Biochemist: What is the target, and where does the nanobody sit on it?

Structural biologist: It is a RelE/ParE family toxin of a type II toxin-antitoxin system from the DPANN archaea, possibly just one domain. The site is a helical face mixing hydrophobic and charged side chains, bordered by strand residues. Every structure and outcome here is computed, and none is measured.

Biochemist: The target sequence is: MSYQLKWSNLALESLEKLPFEIAERILKKLDQVKENPKHFIEGLVGLDFKKVRVGDYRVLVDLLENEKIIAIRDLGHRKNIYKKYKTD

The starting nanobody is: QVQLQESGGGLVQPGGSLRLSCIASGRTFIIFAMGWFRQVPGKERTFVSGIGWRSGRTYYVNSVKGRFTISRDRAKNTVYLQMNSLKPEDTAVYYCAARLLDSSGWYWGQGTQVTVSS

Predicted complex (target, then binder):
């Protein structure tokens, strides 16, 4: 049974800012992730959420295994996305 | 599943105008973007115009800028293409396209013929 995606408002806004080609690649990747989430979803050191890699972009997610939900928190270029989540 | 239903094509003289409409319907879906592509027989389908569904940002191929205007009505799940100052080279089958957040590709309408001829 595949997982369902739930998008935060922040993640939707981030996706809308990307060029269509990049947004399309992210969406295609997420379709694969829905079918096999543990294969693609990676942990993050020092953070309680996880990531999916899509080229130079990162999709930040929570994996809710009981609900079969992948909650998409945010996304962005690997150089920038983690700046929001630094504790300093 | 989503279905796209186009309307508004037809025969028009050079310099004339047409307004295309496309309604998205079906089971629960969330639209990321909608747009228009066109195809001349024997050639690939090419991009004409697109609109981001939440943002309303518009994009046009250079050959139609200033003549075509894309818009949307989110409440009706409808995208429009106002085509002004039409030229014979705009003759094509025009396809509505939608990109959903919960799918891996574009959904396509059946196409509507636009013919610009004397």
């Amino acid at each position: 049974m595949s997982y369902q995606l739930k998008w935060s408002n922040l993640a939707l806004e981030s996706l809308e800012k990307l060029p269509f080609e990049i947004a399309e690649r992210i969406l295609k990747k997420l379709d694969q992730v829905k079918e096999n989430p543990k294969h693609f979803i990676e942990g993050l050191v020092g953070l309680d959420f996880k990531k999916v890699r899509v080229g130079d972009y990162r999709v930040l997610v929570d994996l809710l295994e009981n609900e079969k939900i992948i909650a998409i928190r945010d996304l962005g270029h690997r150089k920038n996305i983690y700046k929001k989540y630094k504790t300093d | 599943q989503v279905q796209l239903q186009e309307s508004g094509g037809g025969l028009v003289q050079p310099g004339g105008s047409l307004r295309l409409s496309c309604i998205a319907s079906g089971r629960t879906f969330i639209i990321f973007a909608m747009g228009w592509f066109r195809q001349v027989p024997g050639k690939e389908r090419t991009f004409v115009s697109g609109i981001g569904w939440r943002s309303g940002r518009t994009y046009y191929v250079n050959s139609v800028k200033g003549r075509f205007t894309i818009s949307r009505d989110r409440a009706k799940n409808t995208v429009y293409l106002q085509m002004n100052s039409l030229k014979p080279e705009d003759t094509a089958v025009y396809y509505c396209a939608a990109r959903l957040l919960d799918s891996s590709g574009w959904y396509w309408g059946q196409g509507t013929q636009v013919t610009v001829s004397s």

Numbering runs sequentially along each chain, with no antibody scheme. The first mutant carries R99K, in the nanobody's CDR3. What happens?

Structural biologist: R99 forms a salt bridge with target E24 and rests against L27. With lysine the modelled interface deteriorates, and no reliable pose emerges. The charge is preserved, so arginine's reach or shape may be what is missed.

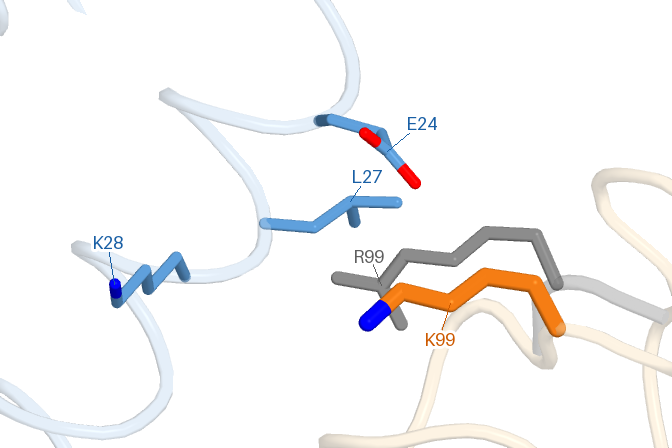
R99K is shown near E24, L27 and K28, with the old side chain gray, the new one orange and target residues blue. Each close-up shows one of several predicted models, with close polar atoms joined by dashes; some don't hold up in repeat predictions, and the text doesn't count them.

Biochemist: What about R54Y, in CDR2?

Structural biologist: R54 lies against target L12 and E16, with a backbone hydrogen bond to E16. The swap is predicted to diminish binding, and the pose becomes uncertain. A neutral ring probably suits this acidic neighborhood less than a flexible cation.

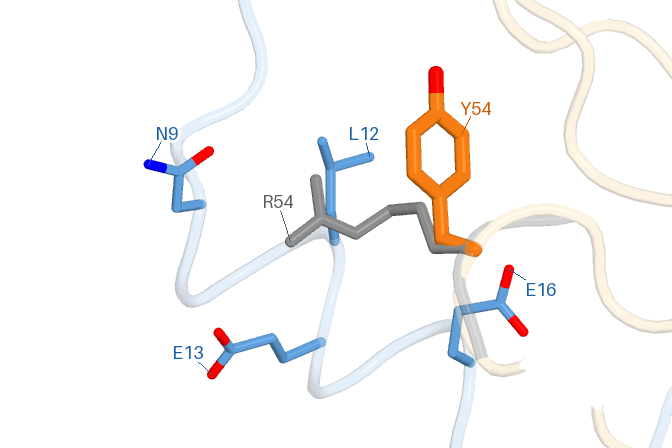
R54Y is overlaid on the parent's pose, near target L12, E13 and E16.

Biochemist: And D102R with G105P, both in CDR3?

Structural biologist: D102 grazes target K34, and G105 has no stable partner. The modelled interface deteriorates, leaving no trustworthy pose. Arginine might repel K34, or proline might distort the loop, but their effects cannot be separated.

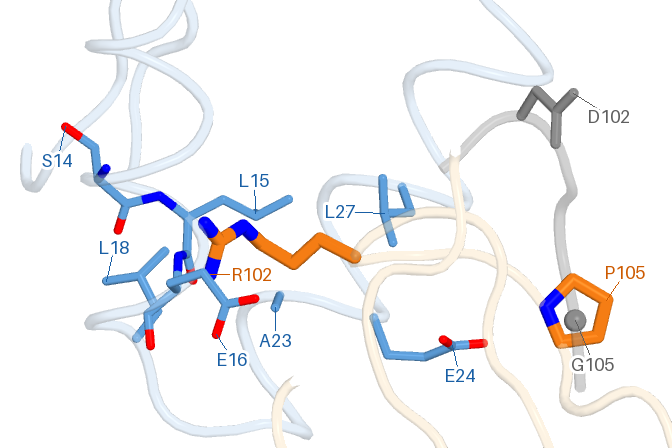
D102R and G105P are overlaid on the parent's pose, with target residues including L15, E16, E24 and L27.

Biochemist: How does S55I with S104G fare?

Structural biologist: S55 in CDR2 only brushes target E16, and S104 in CDR3 brushes D31. The pair is predicted to boost binding and becomes the parent sequence, on which further swaps are built. I55 lies against target E13, E16 and K17, and the backbones of I55 and G56 hydrogen bond to E16. The backbones of G104 and D102 bond to target D31 and K34, respectively. Both loops seem to settle closer, though neither swap can claim the credit alone.

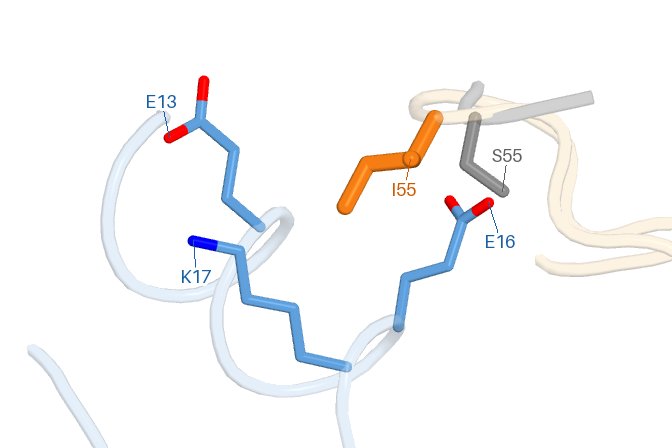
S55I is shown with target E13, E16 and K17.

Biochemist: What does Y59K do?

Structural biologist: Y59, in CDR2, lightly touches target E16 and L18. The modelled interface is about as good as before, so the parent sequence stays. Lysine just reaches target E21, and the bond from D102 to target K34 disappears. Position 59 seems to contribute little in this parent.

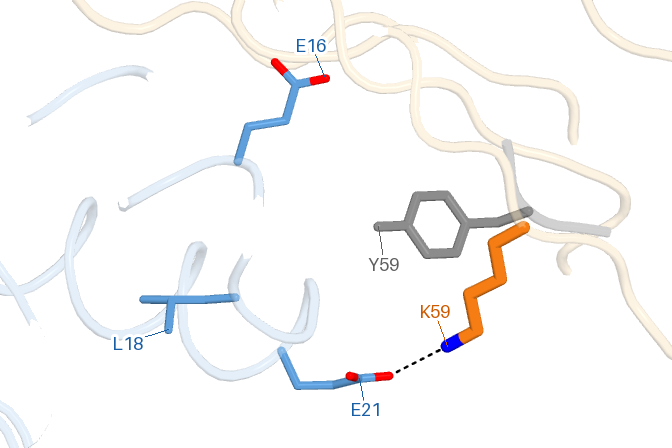
Y59K is shown with target E16, L18 and E21.

Biochemist: And S103Y, in CDR3?

Structural biologist: S103 makes glancing contact with target D31. Tyrosine is predicted to diminish binding. It finds no stable partner, and D102 loses its bond to target K34, so the ring may disturb the loop while adding nothing.

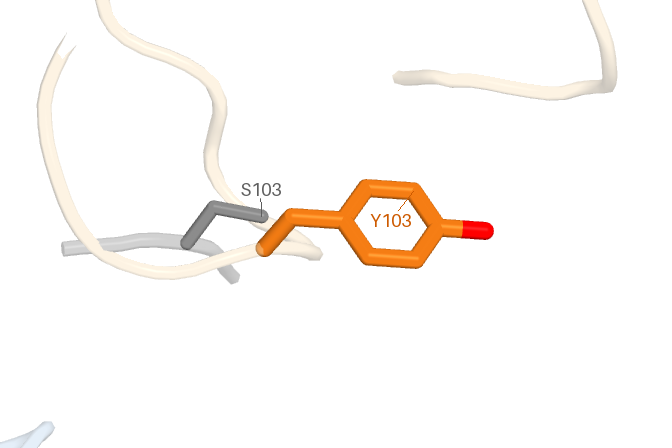
S103Y is shown, with no target residue near enough to draw.

Biochemist: What happens with R99L?

Structural biologist: R99 still packs against target E24 and L27, with its salt bridge to E24. The modelled interface improves, and this mutant becomes the parent sequence. Leucine keeps both packing contacts, while the nanobody's W106 now hydrogen bonds to E24. Target F20 loses F32 but gains A33 and Y59. The salt bridge is therefore dispensable. Since lysine fares poorly, a compact hydrophobic fit beside target L27 probably matters more than charge.

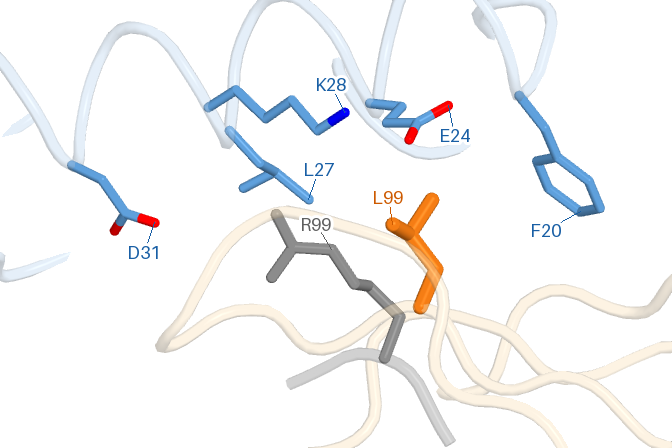
R99L is shown with target F20, E24, L27, K28 and D31.

Biochemist: What about F32D with A33I, in CDR1?

Structural biologist: F32 covers target L15, E16, A23 and L27, while A33 meets F20. Together the swaps are predicted to diminish binding. I33 still meets target F20, but D32 keeps only L15, and new hydrogen bonds from CDR2 do not compensate. A short, charged side chain on a largely hydrophobic patch is the likelier problem, although A33I may contribute.

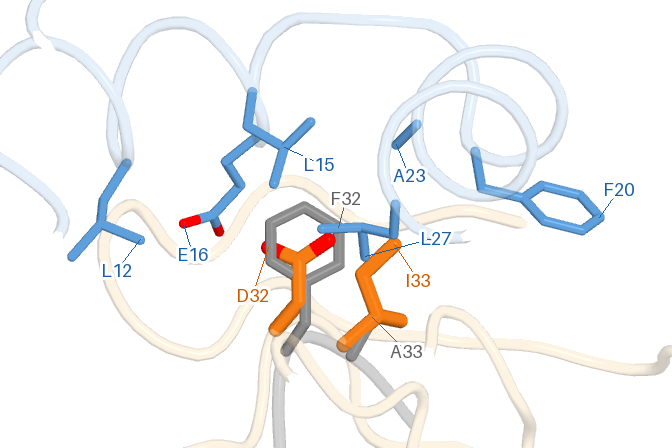
F32D and A33I are shown with target residues including L15, F20, A23 and L27.

Biochemist: And G52L, in CDR2?

Structural biologist: G52 hardly reaches target E16 and F20. Leucine is predicted to boost binding and joins the parent sequence. It packs against both residues, apparently filling space that glycine leaves empty. The nanobody's F32 also gains target L12, and R57 bonds to the backbone of E16, though D102 lets go of target K34.

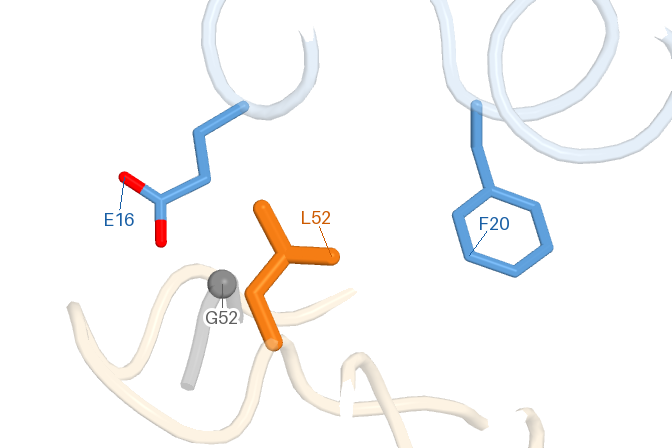
G52L is shown with target E16 and F20.

Biochemist: What does W106Y do in CDR3?

Structural biologist: W106 lies against target F20 and E24 and hydrogen bonds to E24. Predicted binding is essentially unchanged, and tryptophan stays. Tyrosine gives up F20 but retains the packing and the bond to E24, suggesting that either aromatic donor serves.

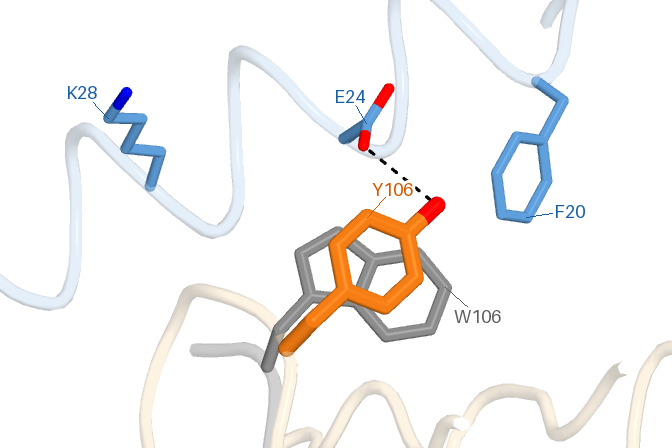
W106Y is shown with target F20, E24 and K28.

Biochemist: How about L52P with S103Y?

Structural biologist: L52 sits against target E16 and F20, and the backbone of S103 now bonds to target K34. The modelled interface deteriorates. Proline keeps only F20, tyrosine merely skims D31, and the nanobody's F32 loses target L12 and L27. S103Y is already unfavorable alone in an earlier parent, so proline's share is unclear.

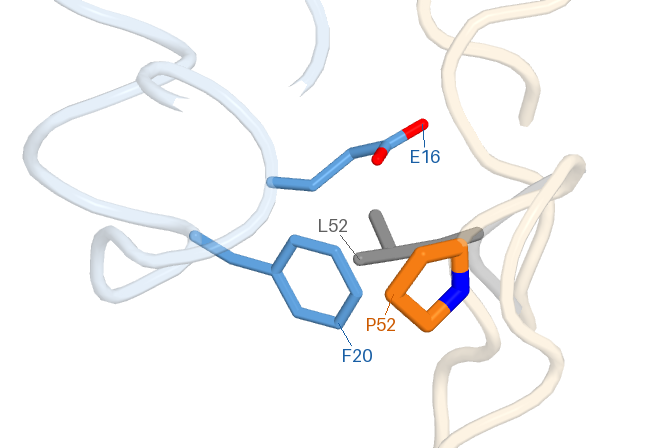
L52P is shown with target E16 and F20.

Biochemist: And R54Y with Y59V?

Structural biologist: In this parent, R54 forms a salt bridge with target E16, and Y59 rests on F20. This mutant is predicted to diminish binding. Y54 scarcely reaches E16, V59 has no lasting contact, and F32 slips off target L27. Losing the charge pair is a plausible cause, consistent with R54Y alone, but valine may cost something too.

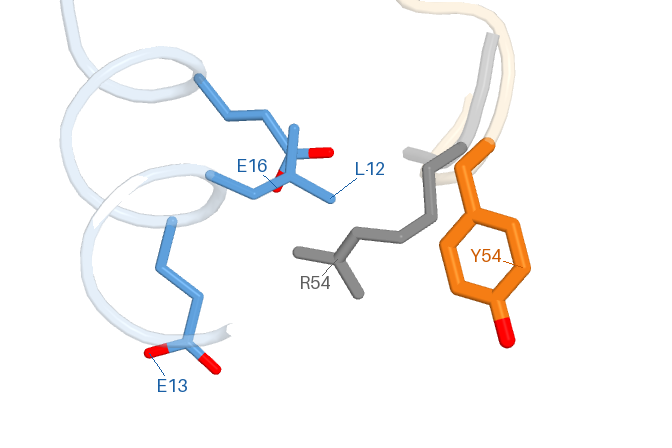
R54Y is shown with target L12, E13 and E16.

Biochemist: What comes of L99F with G104N?

Structural biologist: L99 packs against target F20 and L27, while G104 lies just within reach of L5, L27, K28 and D31. The modelled interface deteriorates sharply, with no dependable pose. Both swaps add bulk, so crowding is possible, but there are no reliable contacts to confirm it.

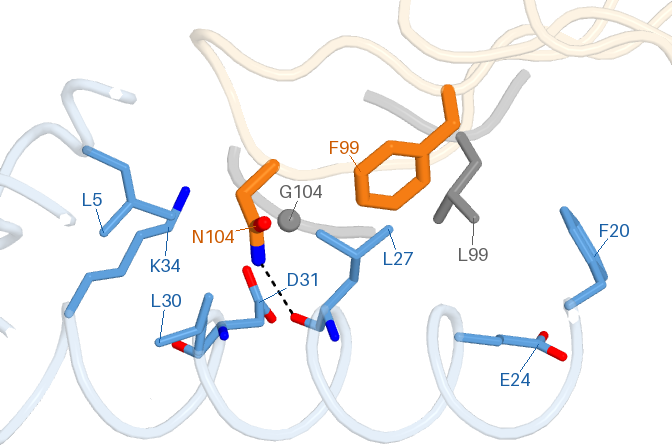
G104N and L99F are shown with target residues including F20, E24, L27 and D31.

Biochemist: What about I30L with D102N?

Structural biologist: I30, in CDR1, has no stable target contact, and D102 grazes target L5 and K34. The modelled interface improves, and both swaps enter the parent sequence. L30 remains uninvolved, while the backbone of N102 bonds to target K34. Removing a negative charge near target D31 might help, but aspartate makes the same bond in some earlier models, so the contacts leave the gain largely unexplained.

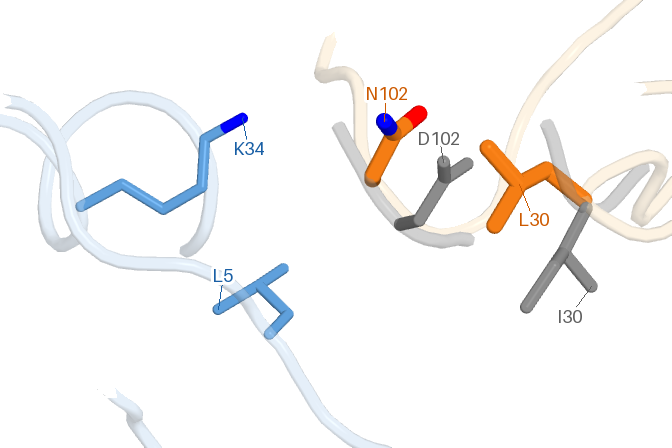
D102N and I30L are shown, with target L5 and K34.

Biochemist: And G104L by itself?

Structural biologist: G104 sits at the fringe of target L27, K28 and D31. Leucine is predicted to diminish binding greatly. Yet it packs against K28 and D31 and makes a backbone bond to D31, so the contacts do not account for the loss. The loop may need glycine's small size or backbone freedom.

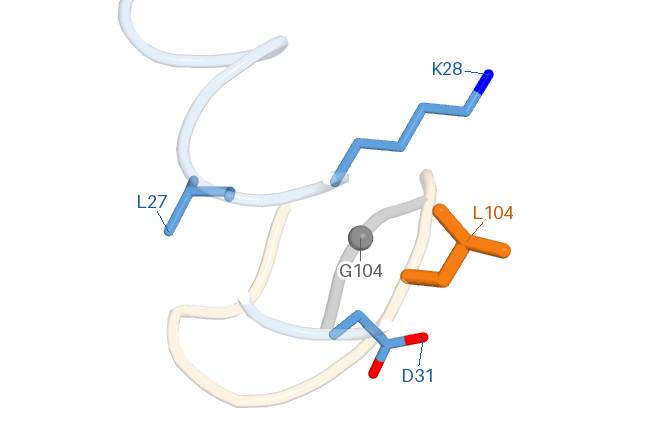
G104L is shown with target L27, K28 and D31.

Biochemist: How does L100G with N102I fare?

Structural biologist: L100, in CDR3, brushes target L27, and N102 has its backbone bond to K34. The modelled interface deteriorates. G100 still brushes L27, and I102 keeps the bond while adding contact with target L5. Nothing obvious is lost, though glycine might loosen the loop.

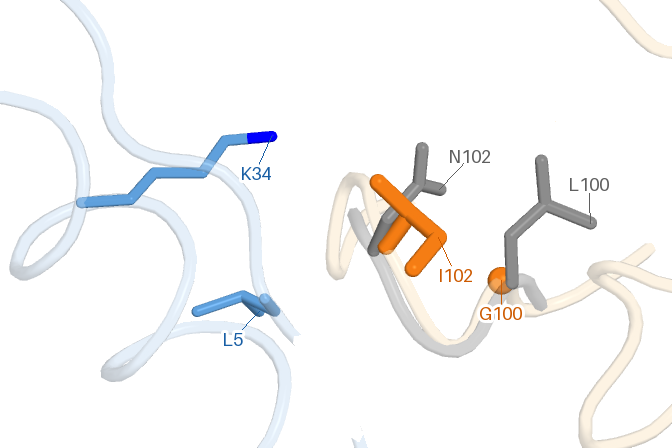
N102I and L100G are shown, with target L5 and K34.

Biochemist: What happens with F32V and Y59F?

Structural biologist: F32 spans target L12, L15, E16, A23 and L27, and Y59 rests on F20. Predicted binding diminishes steeply, and no convincing pose remains. Valine is probably too small to cover that patch, although the loss of Y59's hydroxyl cannot be excluded as a cause.

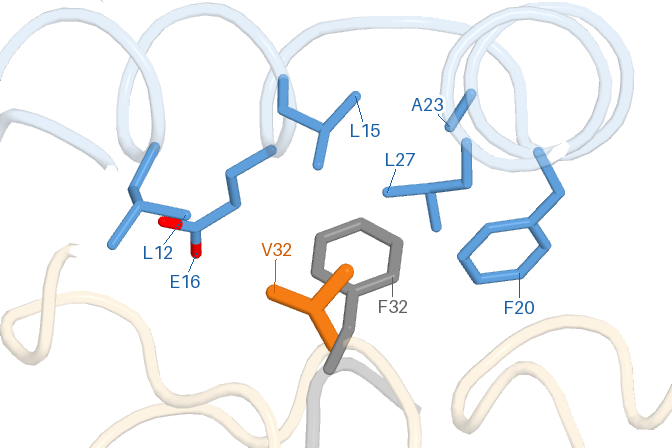
F32V is shown with target residues including L12, L15, A23 and L27.

Biochemist: And L99F with G104D?

Structural biologist: L99 packs against target F20 and L27, with G104 close to L27, K28 and D31. Here the modelled interface deteriorates severely. F99 trades F20 for E24 and K28, D104 presses a negative charge against target D31, and L101 loses its backbone bond to target W7. Repulsion may contribute, but neutral leucine at 104 is also very unfavorable, so L99F cannot be judged separately.

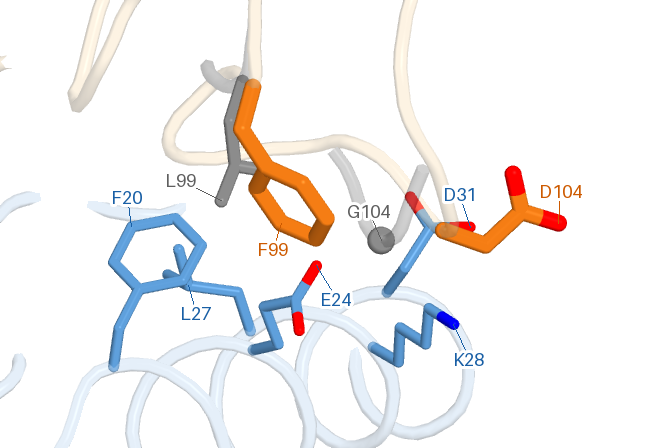
L99F and G104D are shown with target F20, E24, L27, K28 and D31.

Biochemist: What about F32Y with Y59A?

Structural biologist: F32 covers its patch from target L12 to L27, and Y59 meets F20. The pair is predicted to diminish binding. Y32 hydrogen bonds to the backbone of target L15 but loses L12. A59 still touches target F20, while L99 moves off it. Either a hydroxyl in the hydrophobic patch or the missing ring at 59 could be responsible.

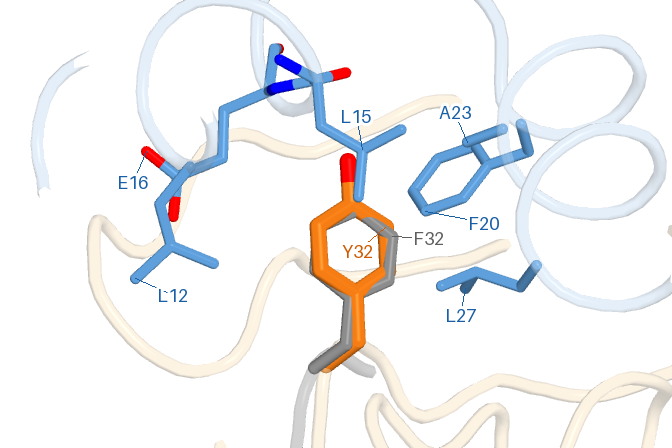
F32Y is shown with target residues including L12, L15, E16 and L27.

Biochemist: Which design comes out best overall?

Structural biologist: The one carrying I30L, G52L, S55I, R99L, D102N and S104G. Its modelled interface is confidently placed and greatly improved over the start.

Its sequence is: QVQLQESGGGLVQPGGSLRLSCIASGRTFLIFAMGWFRQVPGKERTFVSGILWRIGRTYYVNSVKGRFTISRDRAKNTVYLQMNSLKPEDTAVYYCAALLLNSGGWYWGQGTQVTVSS

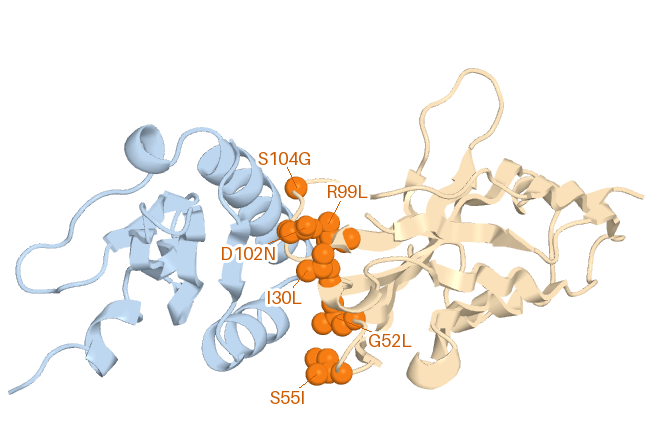
The whole final complex is shown with the target pale blue, the nanobody pale orange and the changed side chains as orange spheres.

Biochemist: So what does this target want from a binder?

Structural biologist: The predictions favor hydrophobic coverage of the helical face. The nanobody's F32 spans target L12, L15, A23 and L27, while A33, L52, Y59, L99 and W106 surround target F20. Leucine suits 52 and 99, and phenylalanine looks preferable at 32, though its replacements all come with a second swap.

Polar partners complete the site. Target E16 takes a salt bridge from R54, a hydrogen bond from R57 and packing from I55, while target E24 accepts an aromatic donor at 106, tryptophan or tyrosine. The backbones of L101 and N102 hold target W7 and K34.

The predictions favor keeping glycine at 104 and avoiding lysine at 99 and tyrosine at 54 or 103. They also caution against small or charged residues at 32, and against added bulk at 104 even when it makes more contact.